# Design review: a nanobody against CyaY

The starting design was a 114-residue nanobody (VHH) that lay across the β-sheet of the bacterial iron-sulfur cluster assembly protein CyaY, touching it with all three CDRs. All structures and changes in binding described here came from computation, not from experiment.

Target sequence: MDQHEFMQLADQCLARAAAWLEQLDPDEVDYLTGDGVLTMEFGDGSRFVLSRQSATSQIWLAASAAGLHYTYDAASRQWLDDKHGDQLFSRLNKLVADKLGHPVAQ

Starting design: QVQLVESGGGLVQVGGSLRLSCVVSGSISGLDFVGWYRQAPGKRREMVADILGENVILYAGSVKGRFTISRDNAKKTSYLQMNNVKPEDTGVYYCRLLWDTEYWGQGTQVTVSS

The predicted pose of the binder on its target:
Amino acid sequence: MDQHEFMQLADQCLARAAAWLEQLDPDEVDYLTGDGVLTMEFGDGSRFVLSRQSATSQIWLAASAAGLHYTYDAASRQWLDDKHGDQLFSRLNKLVADKLGHPVAQ
Amino acid sequence: QVQLVESGGGLVQVGGSLRLSCVVSGSISGLDFVGWYRQAPGKRREMVADILGENVILYAGSVKGRFTISRDNAKKTSYLQMNNVKPEDTGVYYCRLLWDTEYWGQGTQVTVSS
């Protein structure tokens, strides 16, 4: 995958995450975007950070106690974790739901 | 086995400077998510500075402009440069790495005296 294609796909991924977070209650989780970074901020002051990493052509997620790396899989059109093969948005939904203590909309 | 070892703590006078180092050893590919946290007696451990990705660096408001986090991936070392220190900077400073899980160092004591 060339860097131009990676940047387009990664920015689309961040935009999708932002659109999803926008549907949630901002009193429970708010977010900021900019320069290939999406920061989620929770009521207790803790943060999750989703960012593009051009050097490795990955999306990185720092959440709770985990540092996760996702590579785009063209066949499935999904960002997949390099260790477990889990989908980014499925994992992010679970991480946010666990943080909030209740399910959240997909 | 991943291990983090902080050094460089000690006694420093108000307005002085101190440089903390965190050397990481073990099976890691880099310092992708490395940060510095601190804990004063009777307080919760708080973020001081975090590197969370390419050009992603966060600072606590209380240290912004005074402290600088950096890393040297070749040496697997993170640094915290502490300038113009204040009494409220007193505490144990911890290095933290996120890899497959969260790793912490043992901490290094910083004591700011007048």
């Amino acid at each position: 995958m060339d860097q131009h294609e990676f940047m387009q796909l990664a920015d689309q991924c961040l935009a999708r995450a932002a659109a999803w977070l926008e549907q949630l209650d901002p009193d429970e989780v708010d977010y900021l975007t900019g320069d290939g970074v999406l920061t989620m901020e929770f009521g207790d002051g803790s943060r999750f950070v989703l960012s593009r990493q051009s050097a490795t052509s990955q999306i990185w997620l720092a959440a709770s106690a985990a540092g996760l790396h996702y590579t785009y899989d063209a066949a499935s059109r999904q960002w997949l974790d390099d260790k477990h093969g889990d989908q980014l948005f499925s994992r992010l939904n679970k991480l946010v739901a666990d943080k909030l203590g209740h399910p959240v909309a997909q | 086995q991943v291990q983090l070892v902080e050094s460089g703590g000690g006694l420093v006078q108000v307005g002085g400077s101190l440089r903390l180092s965190c050397v990481v050893s073990g099976s890691i590919s880099g310092l992708d998510f490395v940060g510095w946290y601190r804990q004063a007696p009777g307080k919760r451990r708080e973020m001081v500075a975090d590197i969370l990705g390419e050009n992603v660096i966060l600072y606590a408001g209380s240290v912004k402009g005074r402290f600088t986090i950096s890393r040297d991936n070749a040496k697997k070392t993170s640094y915290l440069q502490m300038n113009n220190v204040k009494p409220e900077d007193t505490g144990v400073y911890y290095c933290r790495l996120l890899w497959d899980t969260e790793y912490w160092g043992q901490g290094t004591q910083v004591t700011v005296s007048s």

Residues are numbered sequentially along each chain, not by an antibody scheme. In the binder's CDR1, F33 rested against target W60, L61, A62, G67 and H69, while D32 leaned on target W60 and hydrogen-bonded to H69. In CDR2, L52 and V56 covered target V49 and V37 respectively, and E54 hydrogen-bonded to target Q53 and S54. In CDR3, L98 lay over target A62, A65 and A66, and the backbones of W99 and E102 paired with those of target G67 and A65.

## 1. G53D

With G53D in CDR2, the design was predicted to bind far worse than the start. The glycine had only grazed target S51, Q53 and W60, and with aspartate there the binder could not be placed reliably. The loop may have lacked room for a side chain, or needed a backbone shape that glycine adopts most easily.

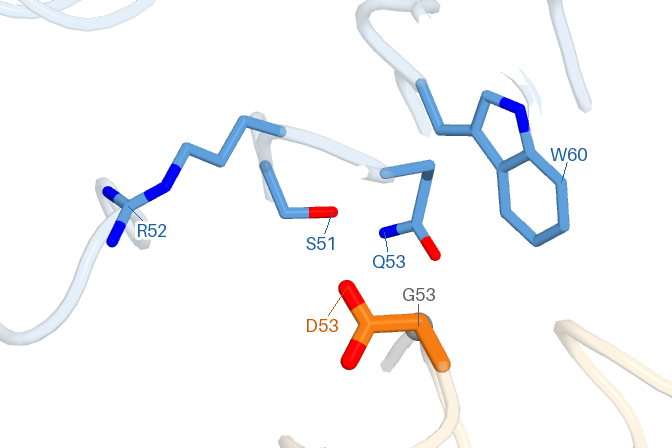
G53D laid onto the earlier pose, with the old residue in gray, the new one in orange and target S51, R52, Q53 and W60 in blue. Dashes in these pictures mark polar contacts in a single prediction; the text follows the consensus of the predictions, so the two can differ.

## 2. E54Q+E102S

E54Q+E102S, in CDR2 and CDR3, ranked far worse than the start. Binder E54 had hydrogen-bonded to target Q53 and S54, and binder E102 had held target A65 through backbone pairing and packing. Once both negative charges were removed, no dependable pose emerged. The pair alone could not show which mutation was responsible.

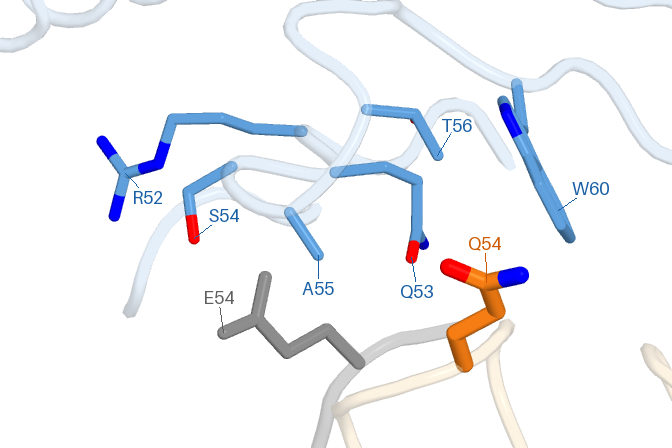
E54Q beside target R52, Q53, S54, A55, T56 and W60.

## 3. G53L

G53L underperformed the start in silico by a wide margin. Glycine's light touch on target S51, Q53 and W60 gave way to an uncertain pose. Since a hydrophobic side chain fared like an acidic one, size or loop geometry seemed a likelier cause than charge.

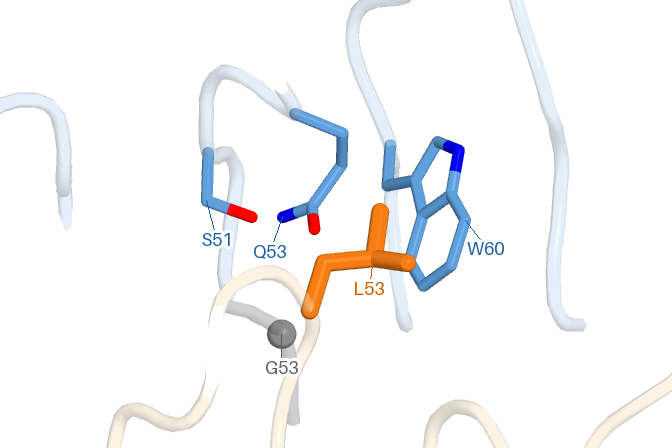
G53L laid onto the earlier pose, near target S51, Q53 and W60.

## 4. V56P

The CDR2 mutation V56P was predicted to bind much worse than the start. Valine had made a hydrophobic contact with target V37, whereas the proline design had no trustworthy placement. Proline restricts the backbone and lacks an amide hydrogen, so it may have distorted this stretch of CDR2.

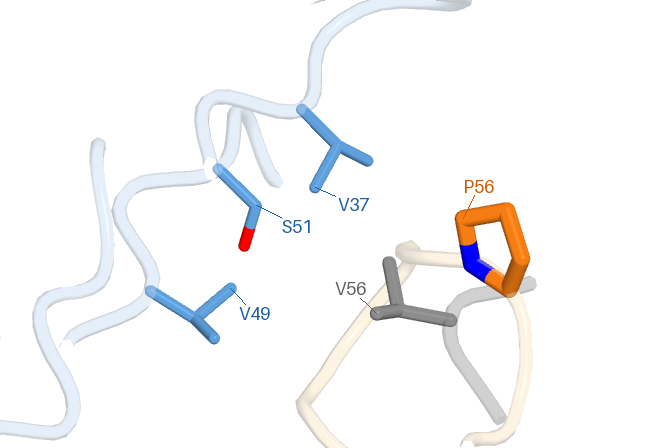
V56P laid onto the earlier pose, near target V37, V49 and S51.

## 5. L58F

L58F, at the end of CDR2, ranked better than the start and became the best design so far. Leucine had scarcely reached target R47, but phenylalanine lay against both R47 and V49. A flat ring suits an arginine's long side chain as well as a valine's methyl groups, and probably extended the covered surface. Elsewhere, binder W99 gained contact with target K83.

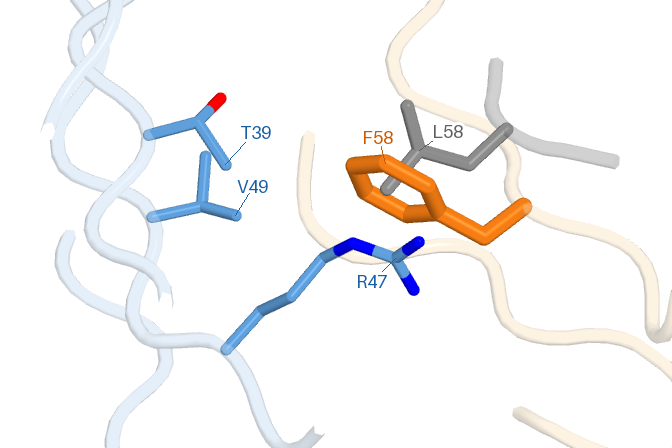
L58F with target T39, R47 and V49.

## 6. G53S

Added to the L58F design, G53S ranked far worse. Serine only brushed target V37 and S51, and the pose shifted. Binder D32 met target Q53 but lost its hydrogen bond to H69, while binder F33 left target L61 and G67 and picked up V49 and S51. Even a small side chain here appeared sufficient to unseat CDR1.

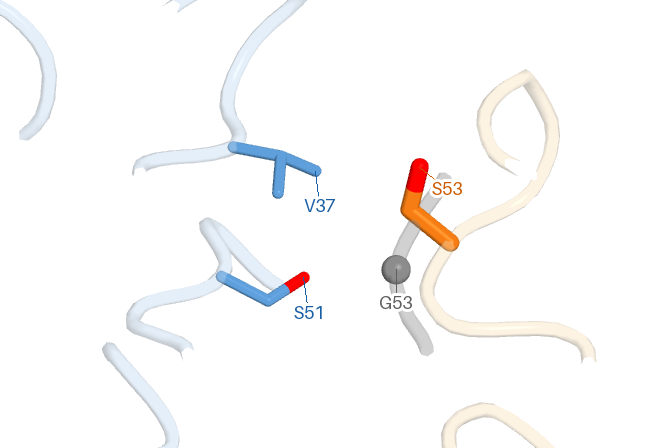
G53S near target V37 and S51, with the old binder laid onto the new pose.

## 7. F58K

F58K was predicted to bind far worse than the best design so far. The ring's contacts with target R47 and V49 disappeared, lysine found no lasting partner, and the binder took a different pose. Lost packing and a positive charge near target R47 were both plausible causes.

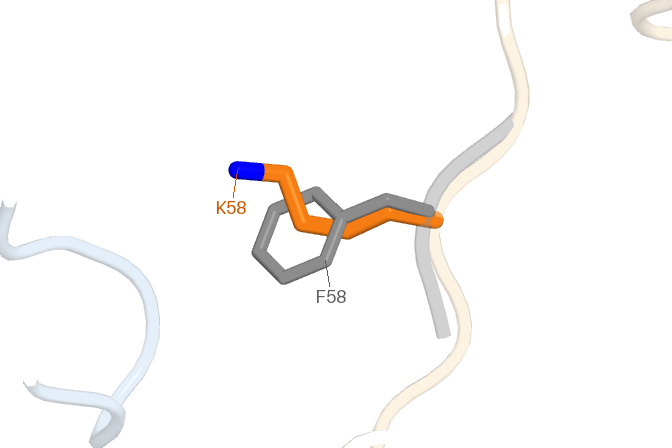
F58K with the old binder laid onto the new pose and no target residue close enough to draw.

## 8. L52W

In silico, the CDR2 mutation L52W greatly underperformed the L58F design. Leucine had sat against target V49 and A62, and tryptophan left the complex without a reliable pose. Its fused rings may have been too broad for that space.

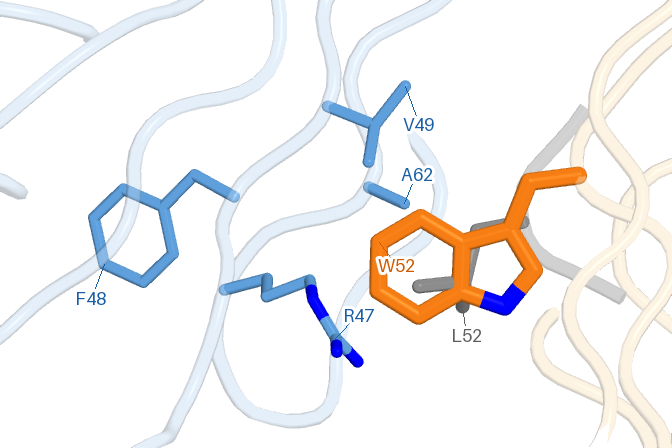
L52W with target R47, F48, V49 and A62.

## 9. D32E

D32E in CDR1 ranked worse than the best design so far. Glutamate still leaned on target W60 but lost the hydrogen bond to H69, and binder F58 came away from target V49. The charge was unchanged, which suggested that aspartate's shorter reach fitted the pose more comfortably.

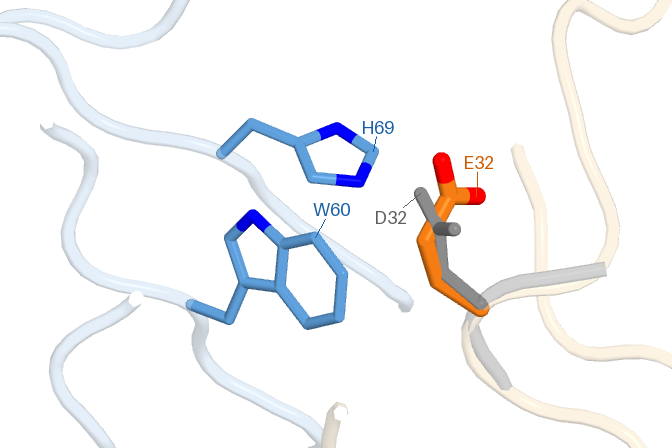
D32E with target W60 and H69.

## 10. E54Q+W99D

E54Q+W99D outperformed the L58F design in silico, and both mutations were carried forward. In CDR3, W99 had rested on target H69 and K83. Aspartate exchanged that packing for a salt bridge to K83 and kept the backbone bond to target G67. Binder S29 also gained a hydrogen bond to target K83.

Binder E54 had only skimmed target Q53 and W60 in the L58F design, and glutamine did much the same, also grazing A55. The polar contacts around target K83 offered one explanation, but neither mutation was tried alone.

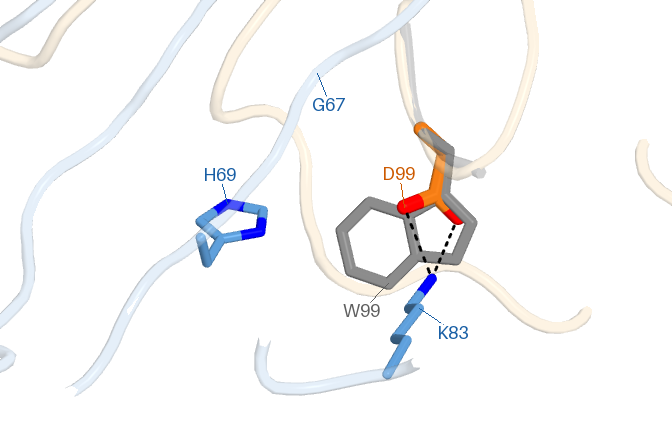
W99D with target G67, H69 and K83.

## 11. L52Y

L52Y ranked about level with the best design so far and was not kept. Tyrosine covered target V49 and A62 as leucine had, and binder Q54 gained a backbone hydrogen bond to target Q53. The site therefore seemed to accept a single ring, unlike tryptophan's two, without benefiting from it.

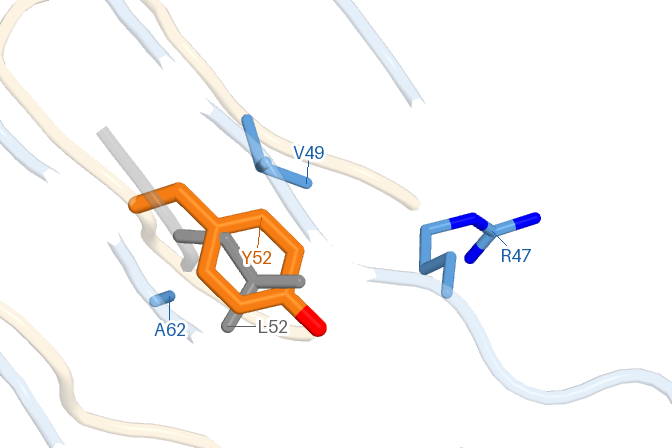
L52Y with target R47, V49 and A62.

## 12. L98G

The design carrying L98G in CDR3 was predicted to bind far worse than the best so far. Leucine had covered target A65 and A66, and without it the pose became uncertain. Glycine probably both uncovered this small hydrophobic patch and loosened the loop that paired with the target's backbone.

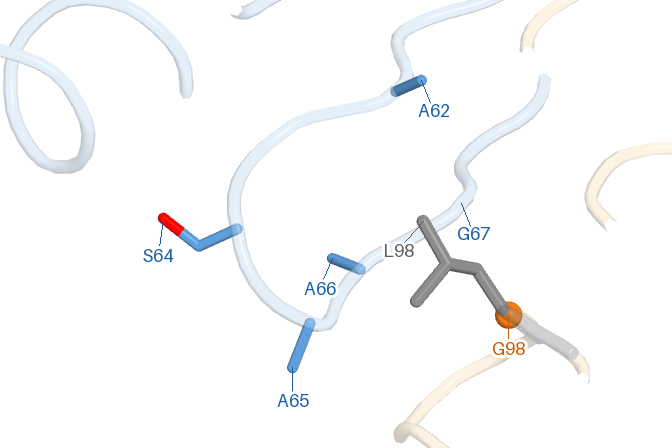
L98G with target A62, S64, A65, A66 and G67.

## 13. D99M

D99M was predicted to bind better, and joined L58F and E54Q in the best design so far. Methionine preserved the backbone bond to target G67, but target K83 lost both its salt bridge and its hydrogen bond with binder S29. Binder Q54 gained a backbone hydrogen bond to target Q53.

These contacts did not readily explain the gain. An exposed salt bridge often contributes little because water competes for both partners, which may be why this one was dispensable.

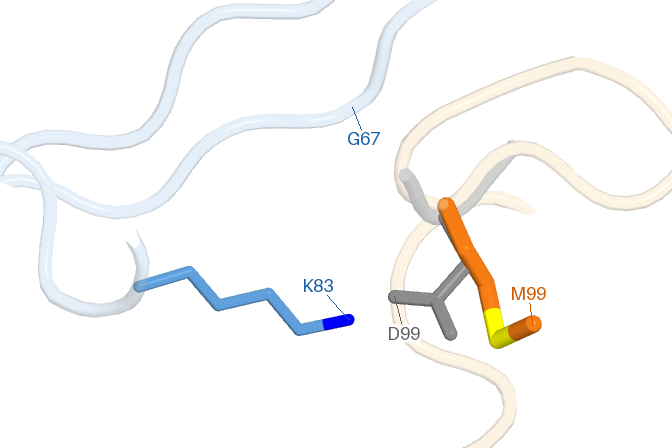
D99M with target G67 and K83.

## 14. F33Y+L52E

F33Y+L52E ranked far worse than the D99M design. Binder F33 had nestled among target W60, L61, A62, G67 and H69, with binder L52 on V49 and A62, and the new design had no convincing pose. A hydroxyl and a carboxylate both cost energy to bury, so either could have upset this largely nonpolar center.

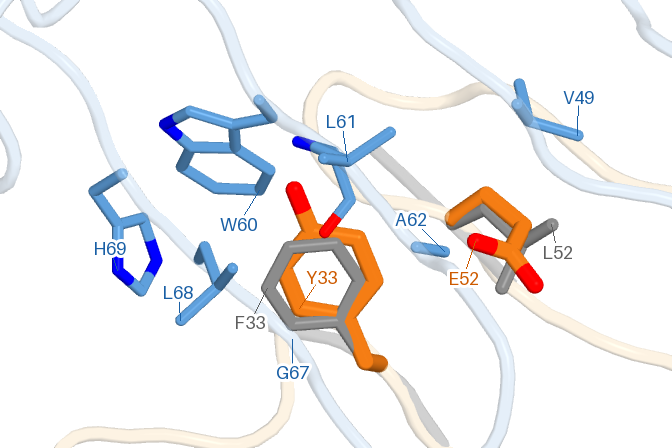
F33Y+L52E laid onto the earlier pose, with target V49, W60, L61, A62, G67, L68 and H69.

## 15. D32T+F58Y

Together, D32T+F58Y underperformed the best design so far in silico, and by a long way. Threonine touched target W60 and H69 but lacked aspartate's hydrogen bond. Tyrosine stayed on target R47 and hydrogen-bonded to T39, leaving target V49 to binder V56. Binder F33 also lost target L61, and binder Q54 lost its backbone bond to target Q53. The new hydrogen bond apparently did not offset these losses, though the mutations' separate effects remained unknown.

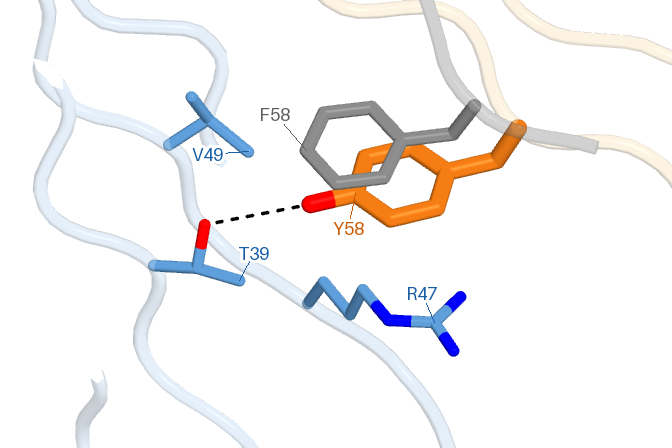
F58Y with target T39, R47 and V49.

## 16. Q54S+V56I

The CDR2 pair Q54S+V56I ranked worse than the best design so far. Serine kept the backbone bond to target Q53 and added a side-chain hydrogen bond to it, while the larger isoleucine reached target V49 as well as V37. Contacts were gained, so they did not account for the decline.

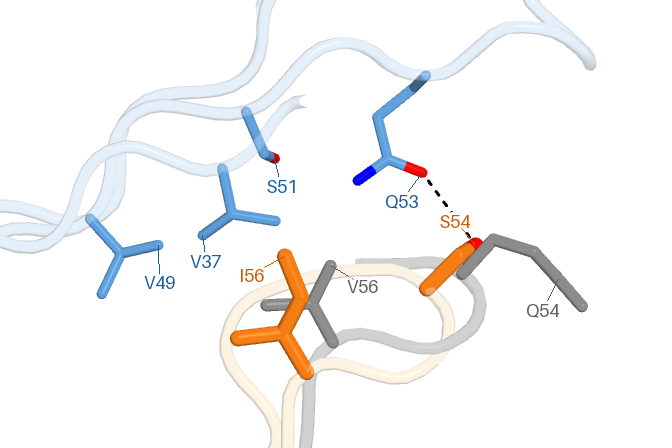
Q54S+V56I with target V37, V49, S51 and Q53.

## 17. F58E

With F58E, the binder was predicted to bind much worse than the best design so far. Glutamate formed a salt bridge with target R47 in place of the ring's packing against R47 and V49. As lysine had also fared poorly, this patch seemed to favor nonpolar coverage over a charge of either sign.

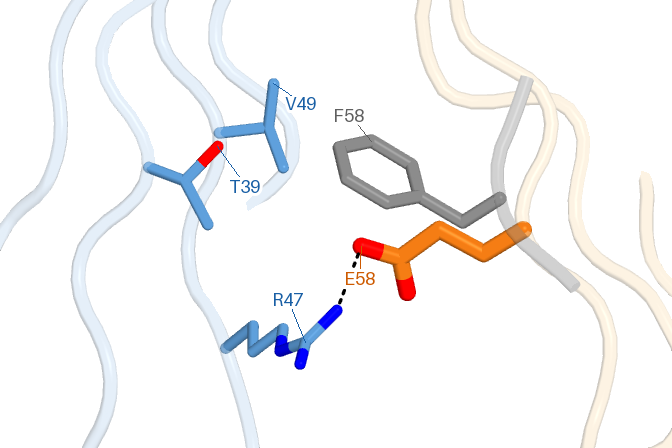
F58E with target T39, R47 and V49.

## 18. D32E+Q54D

D32E+Q54D ranked far worse than the best design so far. Binder E32 touched target W60 and H69, this time keeping the hydrogen bond. Binder D54 traded the backbone bond to target Q53 for a salt bridge and backbone pairing with target R52, packing against Q53 and S54, and hydrogen bonds to S54. Binder L52, V56 and L98 also reached target V37, D35 and A62 respectively.

However, binder F33 lost target L61, G67 and H69. Gains at the edge may have come at the expense of the center. D32E had already ranked worse alone, so the decline could not be assigned to Q54D.

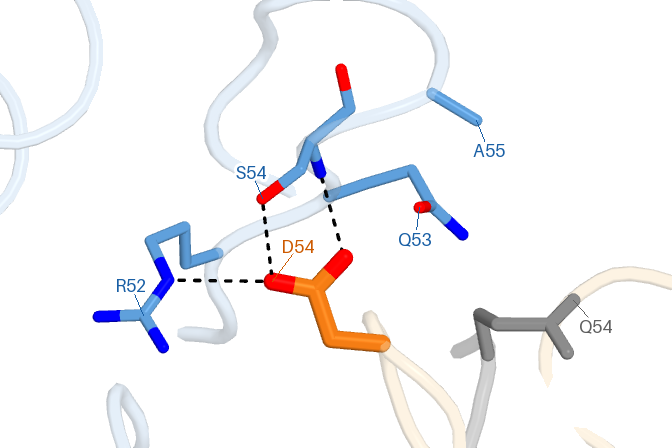
Q54D with target R52, Q53, S54 and A55.

## The overall best design

The best design carried E54Q+L58F+W99M, with position 99 reached by way of aspartate. It ranked far better than the start, and its interface was predicted with confidence.

Final design: QVQLVESGGGLVQVGGSLRLSCVVSGSISGLDFVGWYRQAPGKRREMVADILGQNVIFYAGSVKGRFTISRDNAKKTSYLQMNNVKPEDTGVYYCRLLMDTEYWGQGTQVTVSS

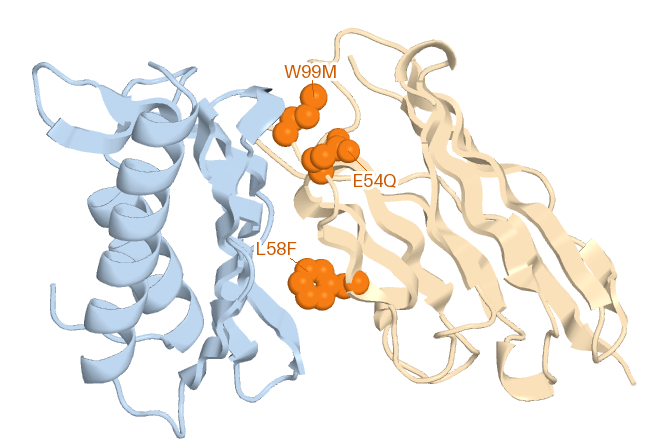
The final complex, with the target in pale blue, the binder in pale orange and the side chains of E54Q+L58F+W99M as orange spheres.

## What CyaY wants from a binder

The predictions favored a hydrophobic center, with binder F33 seated among target W60, L61, A62, G67 and H69. Around it they favored leucine or tyrosine at binder position 52 over target V49 and A62, valine at 56 on target V37, phenylalanine at 58 across target R47 and V49, and leucine at 98 over target A65 and A66.

The favored polar anchors were a short aspartate at binder position 32, bonded to target H69, and backbone pairing from binder positions 99 and 102 to target G67 and A65. Position 99 held that pairing with very different side chains, and methionine ranked above aspartate. Glutamine at binder position 54 was compatible with the interface, though its own contribution was never isolated.

The predictions disfavored every replacement tried for binder G53, as well as tryptophan at 52, proline at 56, either charge at 58 and glycine at 98. Extra hydrogen bonds and salt bridges at the rim were no dependable guide to predicted binding, and every design in which binder F33 lost part of its seat ranked far worse.